Designing a nanobody against a cyclophilin TM1367-like protein

The starting design is a 112-residue nanobody that sits against strands, loops and a short helix of its target, a cyclophilin TM1367-like domain-containing protein from the TACK group. All structures and binding effects described here are computed, not measured.

Target sequence: MGVDVAVPTSYRVRFELEGLGEAMGELVRIYAPRTVEALVRAMPIRGRAYPAEGYVYMQVPVSMGVEKPRREVEAGSIAYWPQARALCVYFKPFKPRQEVSLLGRVTENLEVFEGVKVGTPMLVKRVS

Starting nanobody: EVQLVESGGGLVQAGGSLRLSCVASGITIEFRLIAWYRQPPGNERDWVATILEIGTNYADSVKGRFTVSRDNAKNTLYLQMNSLEPEDTATYYCWDFARQIWGQGTLVTVSS

Backbone model:
Amino acid sequence: MGVDVAVPTSYRVRFELEGLGEAMGELVRIYAPRTVEALVRAMPIRGRAYPAEGYVYMQVPVSMGVEKPRREVEAGSIAYWPQARALCVYFKPFKPRQEVSLLGRVTENLEVFEGVKVGTPMLVKRVS
Amino acid sequence: EVQLVESGGGLVQAGGSLRLSCVASGITIEFRLIAWYRQPPGNERDWVATILEIGTNYADSVKGRFTVSRDNAKNTLYLQMNSLEPEDTATYYCWDFARQIWGQGTLVTVSS
Repeated sequence: MGVDVAVPTSYRVRFELEGLGEAMGELVRIYAPRTVEALVRAMPIRGRAYPAEGYVYMQVPVSMGVEKPRREVEAGSIAYWPQARALCVYFKPFKPRQEVSLLGRVTENLEVFEGVKVGTPMLVKRVS
Repeated sequence: EVQLVESGGGLVQAGGSLRLSCVASGITIEFRLIAWYRQPPGNERDWVATILEIGTNYADSVKGRFTVSRDNAKNTLYLQMNSLEPEDTATYYCWDFARQIWGQGTLVTVSS
């Protein structure tokens, strides 16, 4: 009889935005298993966040192809854009022209991302 | 008003080289994620390369032959294309990730 090692179904993460505050999110393994695991393994991730129309993006140290591709995301979505190696947080509904990997959602304080300015330092880390 | 204007396309023999330019206005390209795409005749647009905040990313079909770079003083993104093959024939576009804006494109024809 073997002992099973459970892999979490989701990971709680925190976005710390210098000068703005914090947001909480959930990365859901089944949405993009390899990408979610690679991101969590690389955490804490420090970088610079950049504003876009309806979302914020940050380059991450993960190089993955698209997983379970999506061409539409809802407000609150966390996604990965492989061509740019970017983690994206959408605060408005969005239809990316390129396929993205959906990773999860922001669960608390989504509006903090609306205050991001060019190059805002951001830390993303696993909480649990 | 945000615009991206591509230039430098033309007719070239297989094995040759071309340098494409993408001049931006209304935005500053420094630290911006901008990509090159191409649309072969009768096909969908395919991703070619992205210039990142740090580093670059290339489609497998162009690795080792194409180099993307930028000149912040001229607000211009470049695509240096070497060892061109007939299958590189396409209209080449630059694309701004943040604004989701395409340029108008520049045609590259590679003859055998």

Numbering runs sequentially along each chain rather than by an antibody scheme. The binder's CDR1 rests on target Y50 and Y57, and its CDR2 spans target Y50, Q59 and P82 to R85. CDR3 reaches target A52, E53, Y55, Y57 and W81, while the framework touches target Q83 and Q98. Each round mutates the parent sequence, meaning the best design so far, and is judged against it.

Problem. Binder L52, in CDR2, packs against target Q59 and A84. What does L52F do?

Solution. The mutation is predicted to be helpful and is carried forward. F52 keeps target Q59 and adds Y50 and Y57, while binder L33 picks up target W81 and A84. A broad ring probably suits these tyrosines better than leucine does.

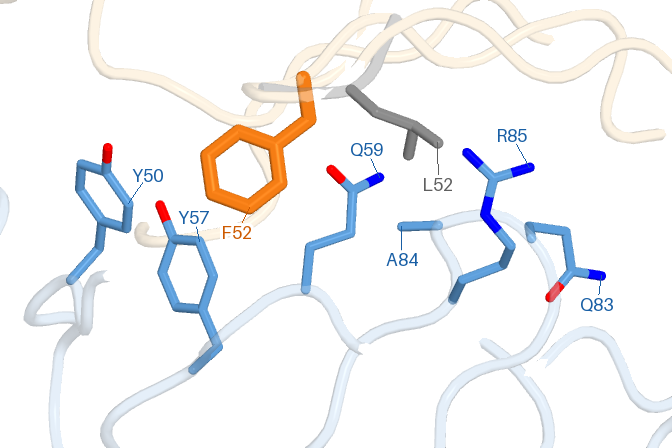
L52F near target Y50, Y57 and Q59, with the old side chain gray, the new one orange and target residues blue. These views use one predicted model apiece and draw its polar contacts as dashes; the text counts only contacts that most of the models share.

Problem. Binder F52 touches target Y50, Y57 and Q59, and binder F97, in CDR3, lies against target Y55, Y57, W81 and C88. How do F52Y and F97M fare together?

Solution. Predicted affinity is far lower, and the parent sequence stays. No reliable binding arrangement emerges. A buried hydroxyl or the loss of a rigid ring could be responsible, but the two cannot be separated.

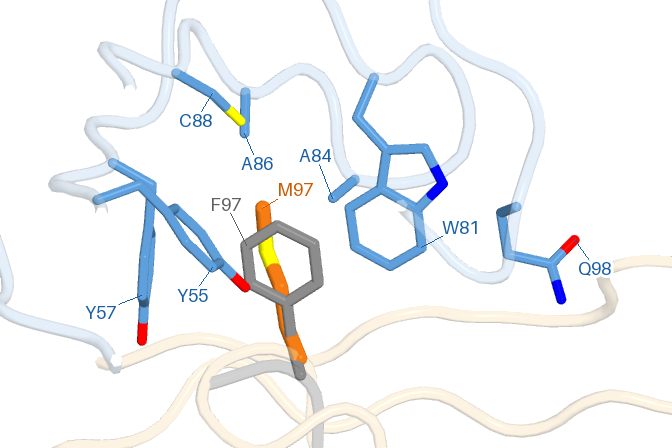
F97M among target Y55, Y57, W81 and C88.

Problem. Binder A98, in CDR3, nestles against target A52. What follows from A98T?

Solution. The variant underperforms in silico and is dropped. T98 keeps the contact and adds a hydrogen bond to target Y57. Its branched side chain may fit this spot too poorly for the bond to compensate.

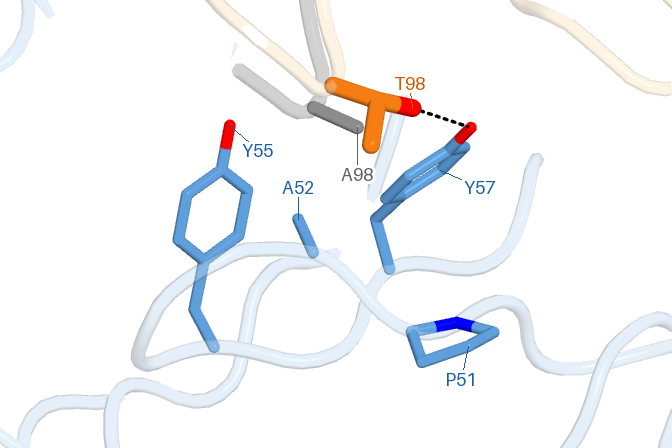
A98T beside target A52 and Y57.

Problem. Binder T50, in CDR2, hydrogen-bonds to the backbone of target Q83 and touches A84. What about T50I?

Solution. This mutation is predicted to be harmful and is not kept. I50 packs against target W81, Q83 and A84 but cannot make the hydrogen bond. Isoleucine may be somewhat bulky for the space beside the helix.

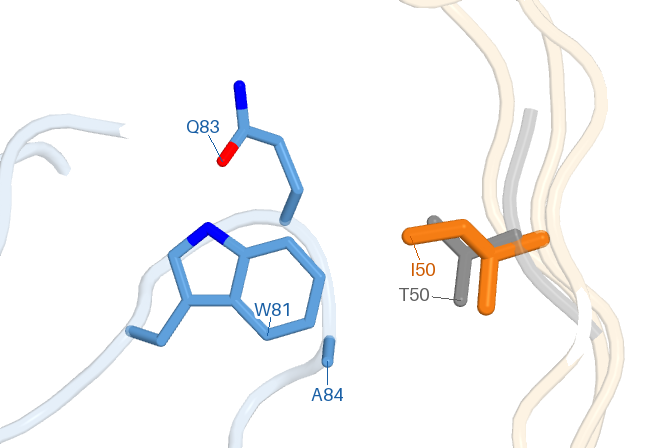
T50I next to target W81, Q83 and A84.

Problem. Binder I54, in CDR2, meets target Q59 through side-chain packing and a backbone hydrogen bond. What happens with I54V?

Solution. Predicted affinity is lower, so isoleucine stays. V54 keeps the bond but loses the packing, and binder F52 shifts off target Y50 and Y57. The extra carbon of isoleucine probably helps seat the loop.

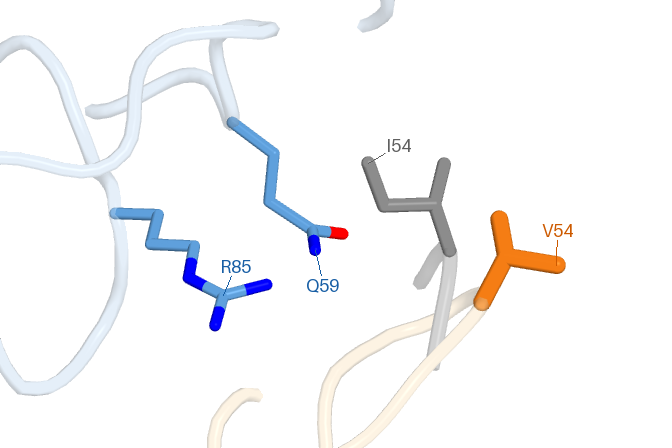
I54V near target Q59 and R85.

Problem. In CDR1, binder F31 touches target V118, and binder L33 lies on target Y57, W81 and A84. What is the effect of F31L with L33K?

Solution. The pair is predicted to be very harmful and is discarded. The nanobody finds no convincing placement. Burying lysine's charge in a hydrophobic patch is a plausible cause, though F31L may contribute.

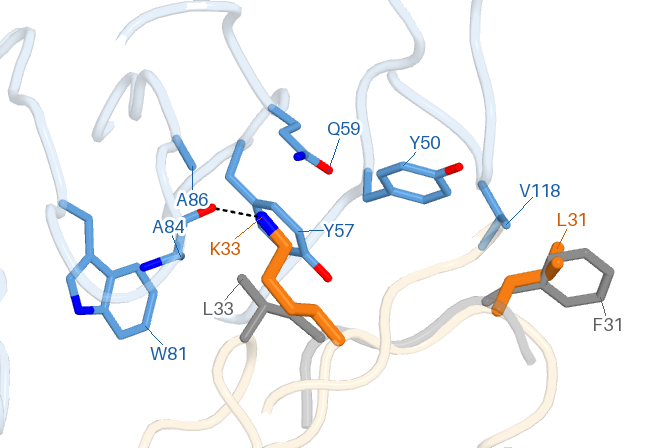
F31L and L33K with target Y57, W81, A84 and V118.

Problem. Binder A98 rests its methyl group on target A52. How does A98G compare?

Solution. It underperforms badly in silico, and alanine remains. G98 makes a backbone hydrogen bond with target E53 but no longer packs on A52. Glycine probably leaves a gap and loosens the loop. Taken with threonine, this suggests a space sized for a methyl group.

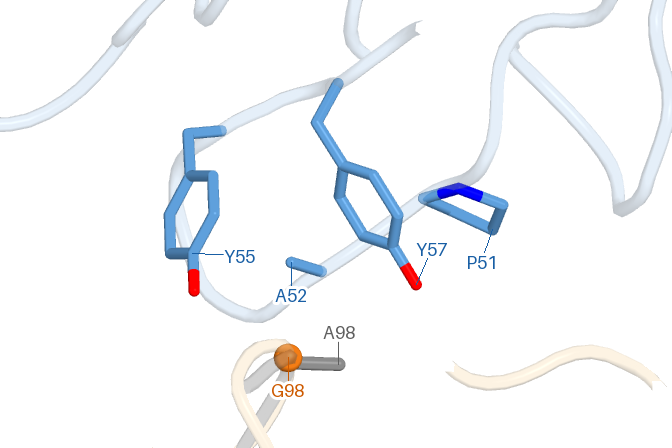
A98G beside target P51 and A52.

Problem. Binder T50 sits against target Q83 and A84. What does T50K do there?

Solution. Predicted affinity falls sharply, with no dependable model of the complex, and the parent sequence stands. Lysine is probably too long for this space, and its charge would be costly to bury.

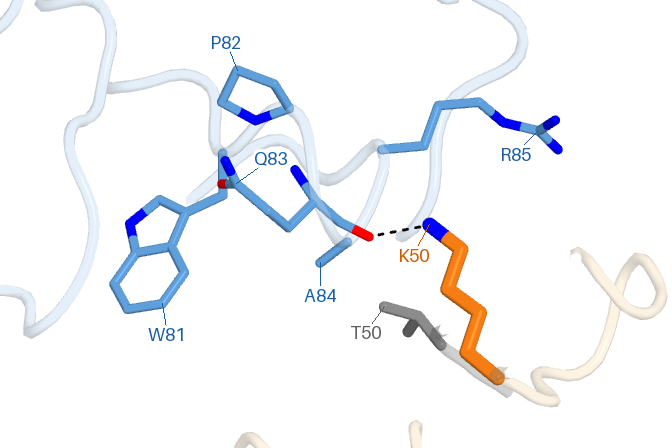
T50K near target W81, Q83 and A84.

Problem. Binder T56, in CDR2, only grazes target R85. Binder F97 packs on target Y55, Y57, W81 and C88, and its backbone bonds to Y55. What comes of T56D with F97N?

Solution. The pair outperforms in silico and becomes the parent sequence. N97 hydrogen-bonds to target Y55 and Y57 and still touches W81, while the backbone of D56 bonds to target R85. Binder L33 gains a backbone bond to target Y57, and binder T50 loses its grip on the helix. An amide plausibly suits the tyrosine hydroxyls, and an acid the arginine, but this round cannot divide the credit.

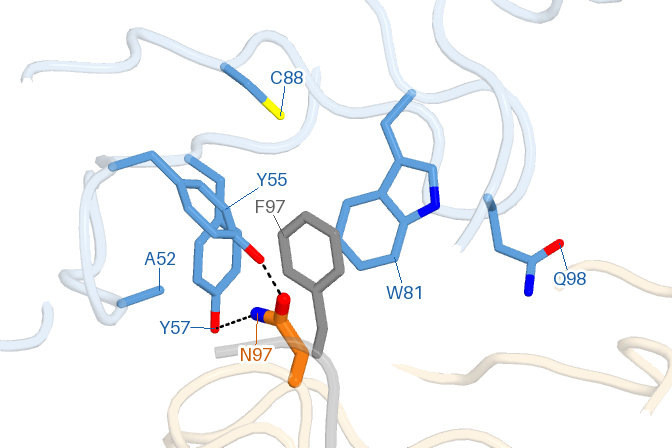
F97N among target Y55, Y57 and W81.

Problem. Binder R32, in CDR1, makes only faint contact with target Y57. What does R32L change?

Solution. Predicted affinity is much lower, and arginine is retained. L32 has no lasting contact with the target, and binder L33 and N97 both lose their hydrogen bonds to target Y57. Arginine may support the loops' shape from just outside the interface.

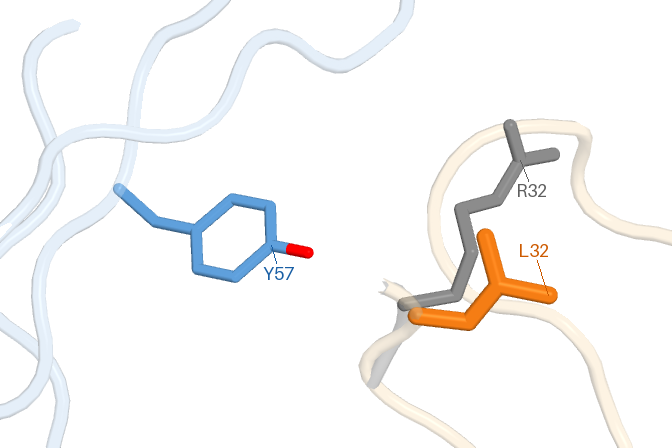
R32L near target Y57.

Problem. Binder G55, in CDR2, skims target Q59, and binder R99, in CDR3, skims target E53. How does G55S with R99L turn out?

Solution. The combination is predicted to be strongly harmful and is set aside. S55 hydrogen-bonds to target Q59, but L99 makes no stable contact, and binder L33 and E53 lose backbone bonds to the target. Either the loss of glycine's flexibility or the loss of a positive charge near target E53 could explain it.

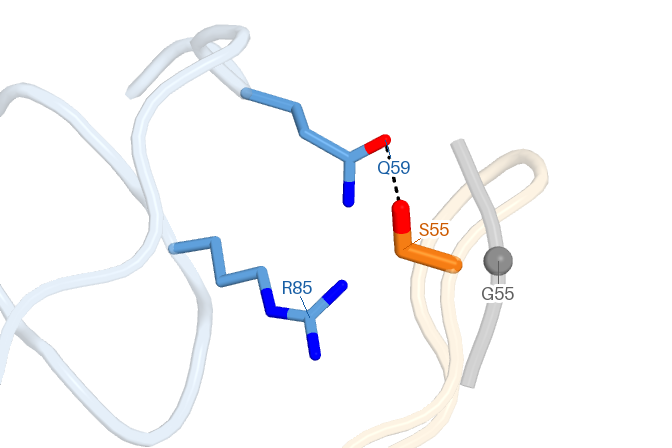
G55S beside target Q59 and R85.

Problem. Binder L33 packs against target Y57, W81 and A84, with a backbone bond to Y57. What does L33A do?

Solution. It underperforms in silico, so leucine stays. A33 still touches target Y57 and W81 but loses A84 and the bond. Alanine probably underfills this hydrophobic patch.

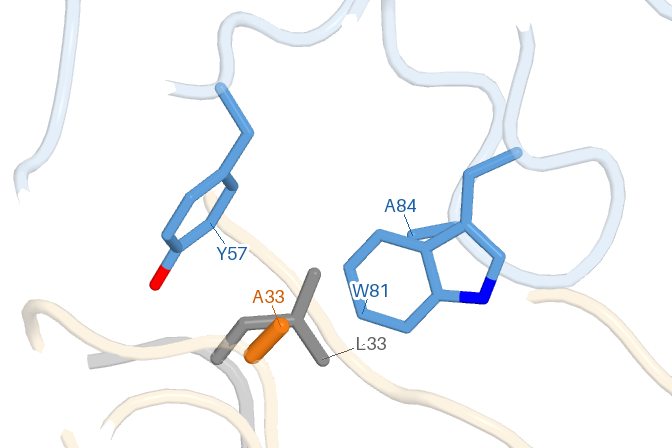
L33A facing target Y57, W81 and A84.

Problem. Binder T50 now just brushes target Q83 and A84. What about T50V?

Solution. Predicted affinity is higher, and V50 joins the parent sequence. Valine touches the same residues just as lightly. Elsewhere, binder Q100 regains target F94 and binder N57 lets go of target P82 and R85, so the contacts offer no clear explanation. Perhaps threonine's hydroxyl is a burden once it stops bonding to the target, and valine removes it without the bulk of isoleucine or lysine, both tried in an earlier parent sequence.

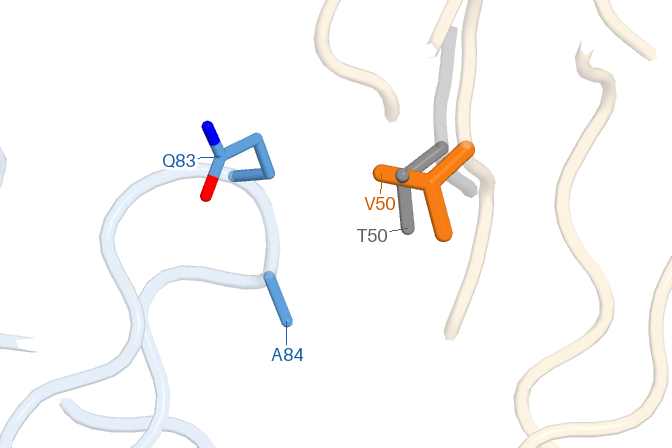
T50V beside target Q83 and A84.

Problem. Binder L33 covers target Y57, W81 and A84, while binder A98 touches target A52 and bonds to the backbone of target E53. What happens when L33A and A98T are combined?

Solution. The variant underperforms by a wide margin in silico and is dropped. T98 again bonds to target Y57, but A33 misses target A84 and binder N97 stops packing on target Y57. Each mutation was unfavorable alone, and neither appears to repair the other.

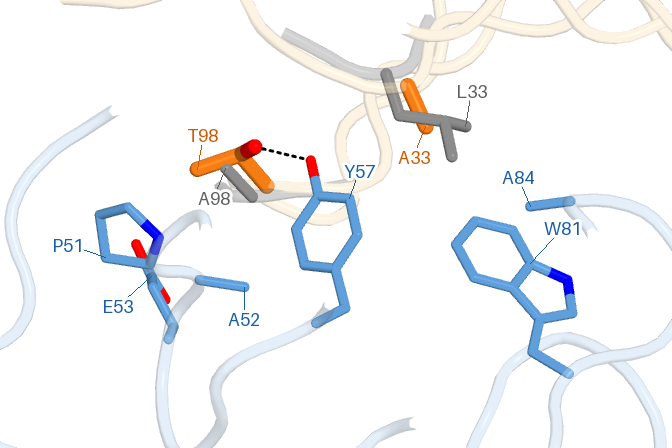
L33A and A98T with target A52, Y57, W81 and A84.

Problem. Binder F31 leans on target V118. What is the effect of F31W?

Solution. It is predicted to be harmless but no improvement, so phenylalanine stays. W31 reaches target Y50 as well as V118, while binder N97 loses its packing on target Y57. There seems to be room for a larger ring, with no net reward.

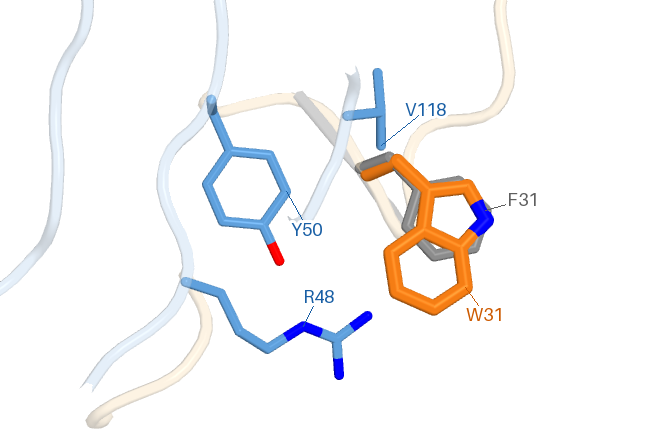
F31W near target Y50 and V118.

Problem. With V50 in place, binder L33 still contacts target Y57, W81 and A84. How does L33A alone fare in this setting?

Solution. Predicted affinity is far lower, and the parent sequence is unchanged. A33 keeps the backbone bond to target Y57 this time but again loses A84. That points to leucine's hydrophobic bulk as the missing ingredient.

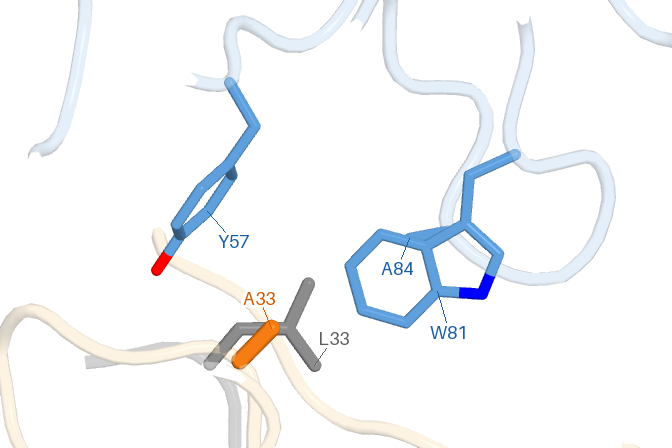
L33A against target Y57, W81 and A84.

Problem. Binder F31 touches target V118, and binder L33 spans target Y57, W81 and A84. What do F31W and L33A do together?

Solution. They are predicted to be very harmful and are not adopted. W31 adds target Y50, but A33 loses target A84. Since F31W alone is neutral, L33A is the likely cause, and extra bulk nearby does not seem to replace the leucine.

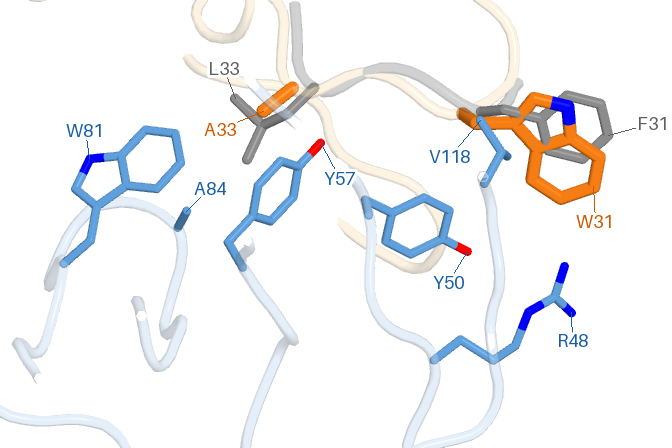
F31W and L33A with target Y50, Y57, W81, A84 and V118.

Problem. Binder D56 now makes only slight contact with target R85. What follows from D56T, which restores the starting residue?

Solution. The reversion underperforms in silico, so aspartate stays. T56 touches target R85 just as faintly, while binder N97 and Q100 lose packing on target Y57 and F94, respectively. Aspartate thus appears to contribute in its own right, perhaps through longer-range attraction to the arginine.

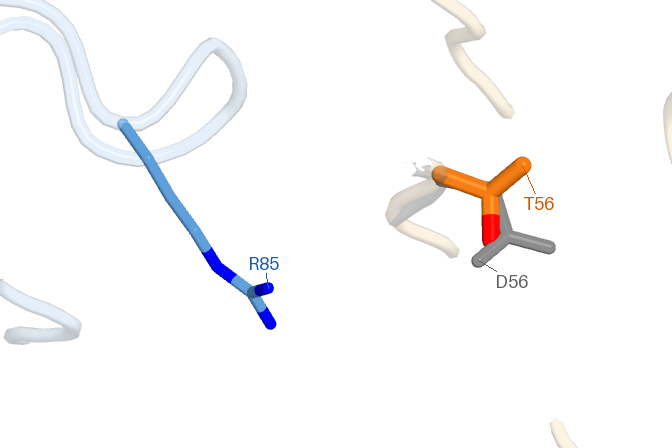
D56T near target R85.

The best design overall carries T50V, L52F, T56D and F97N. Its predicted affinity is far higher than that of the starting design, and its interface is modelled with confidence.

Final nanobody: EVQLVESGGGLVQAGGSLRLSCVASGITIEFRLIAWYRQPPGNERDWVAVIFEIGDNYADSVKGRFTVSRDNAKNTLYLQMNSLEPEDTATYYCWDNARQIWGQGTLVTVSS

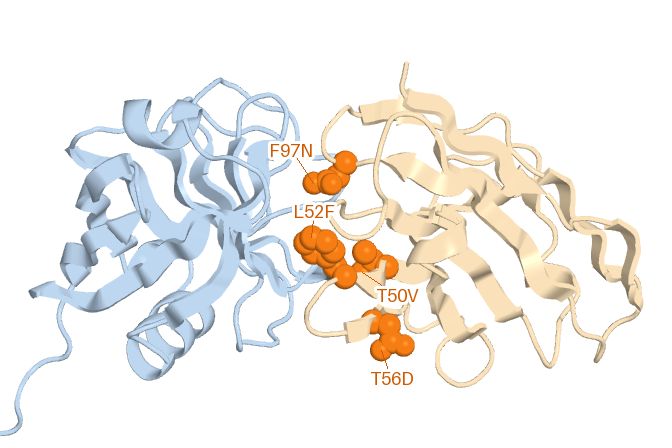
The final complex, with the target pale blue, the binder pale orange and side chains that differ from the start as orange spheres.

What does this target want from a binder? The predictions favor close hydrophobic cover of its aromatic face: binder L33 on target Y57, W81 and A84, binder F52 on target Y50, Y57 and Q59, and binder I54 on target Q59. They favor small nonpolar side chains where room seems limited, with alanine at binder position 98 and valine at 50. Binder position 31 accepts phenylalanine or tryptophan.

Among polar residues, the predictions favor aspartate at binder position 56, near target R85, and keeping arginine at 32. Binder N97 bonds to target Y55, though its benefit is never tested alone. The final model also pairs binder E53 with target R48, and binder R99 with target E53, in salt bridges.

The predictions argue against shrinking binder positions 33, 54 or 98, enlarging 98, or placing isoleucine or lysine at 50. Lysine at 33 is suspect too, though it is tried only in a pair. An added hydrogen bond does not by itself raise predicted affinity, and a residue that hardly meets the target can still matter.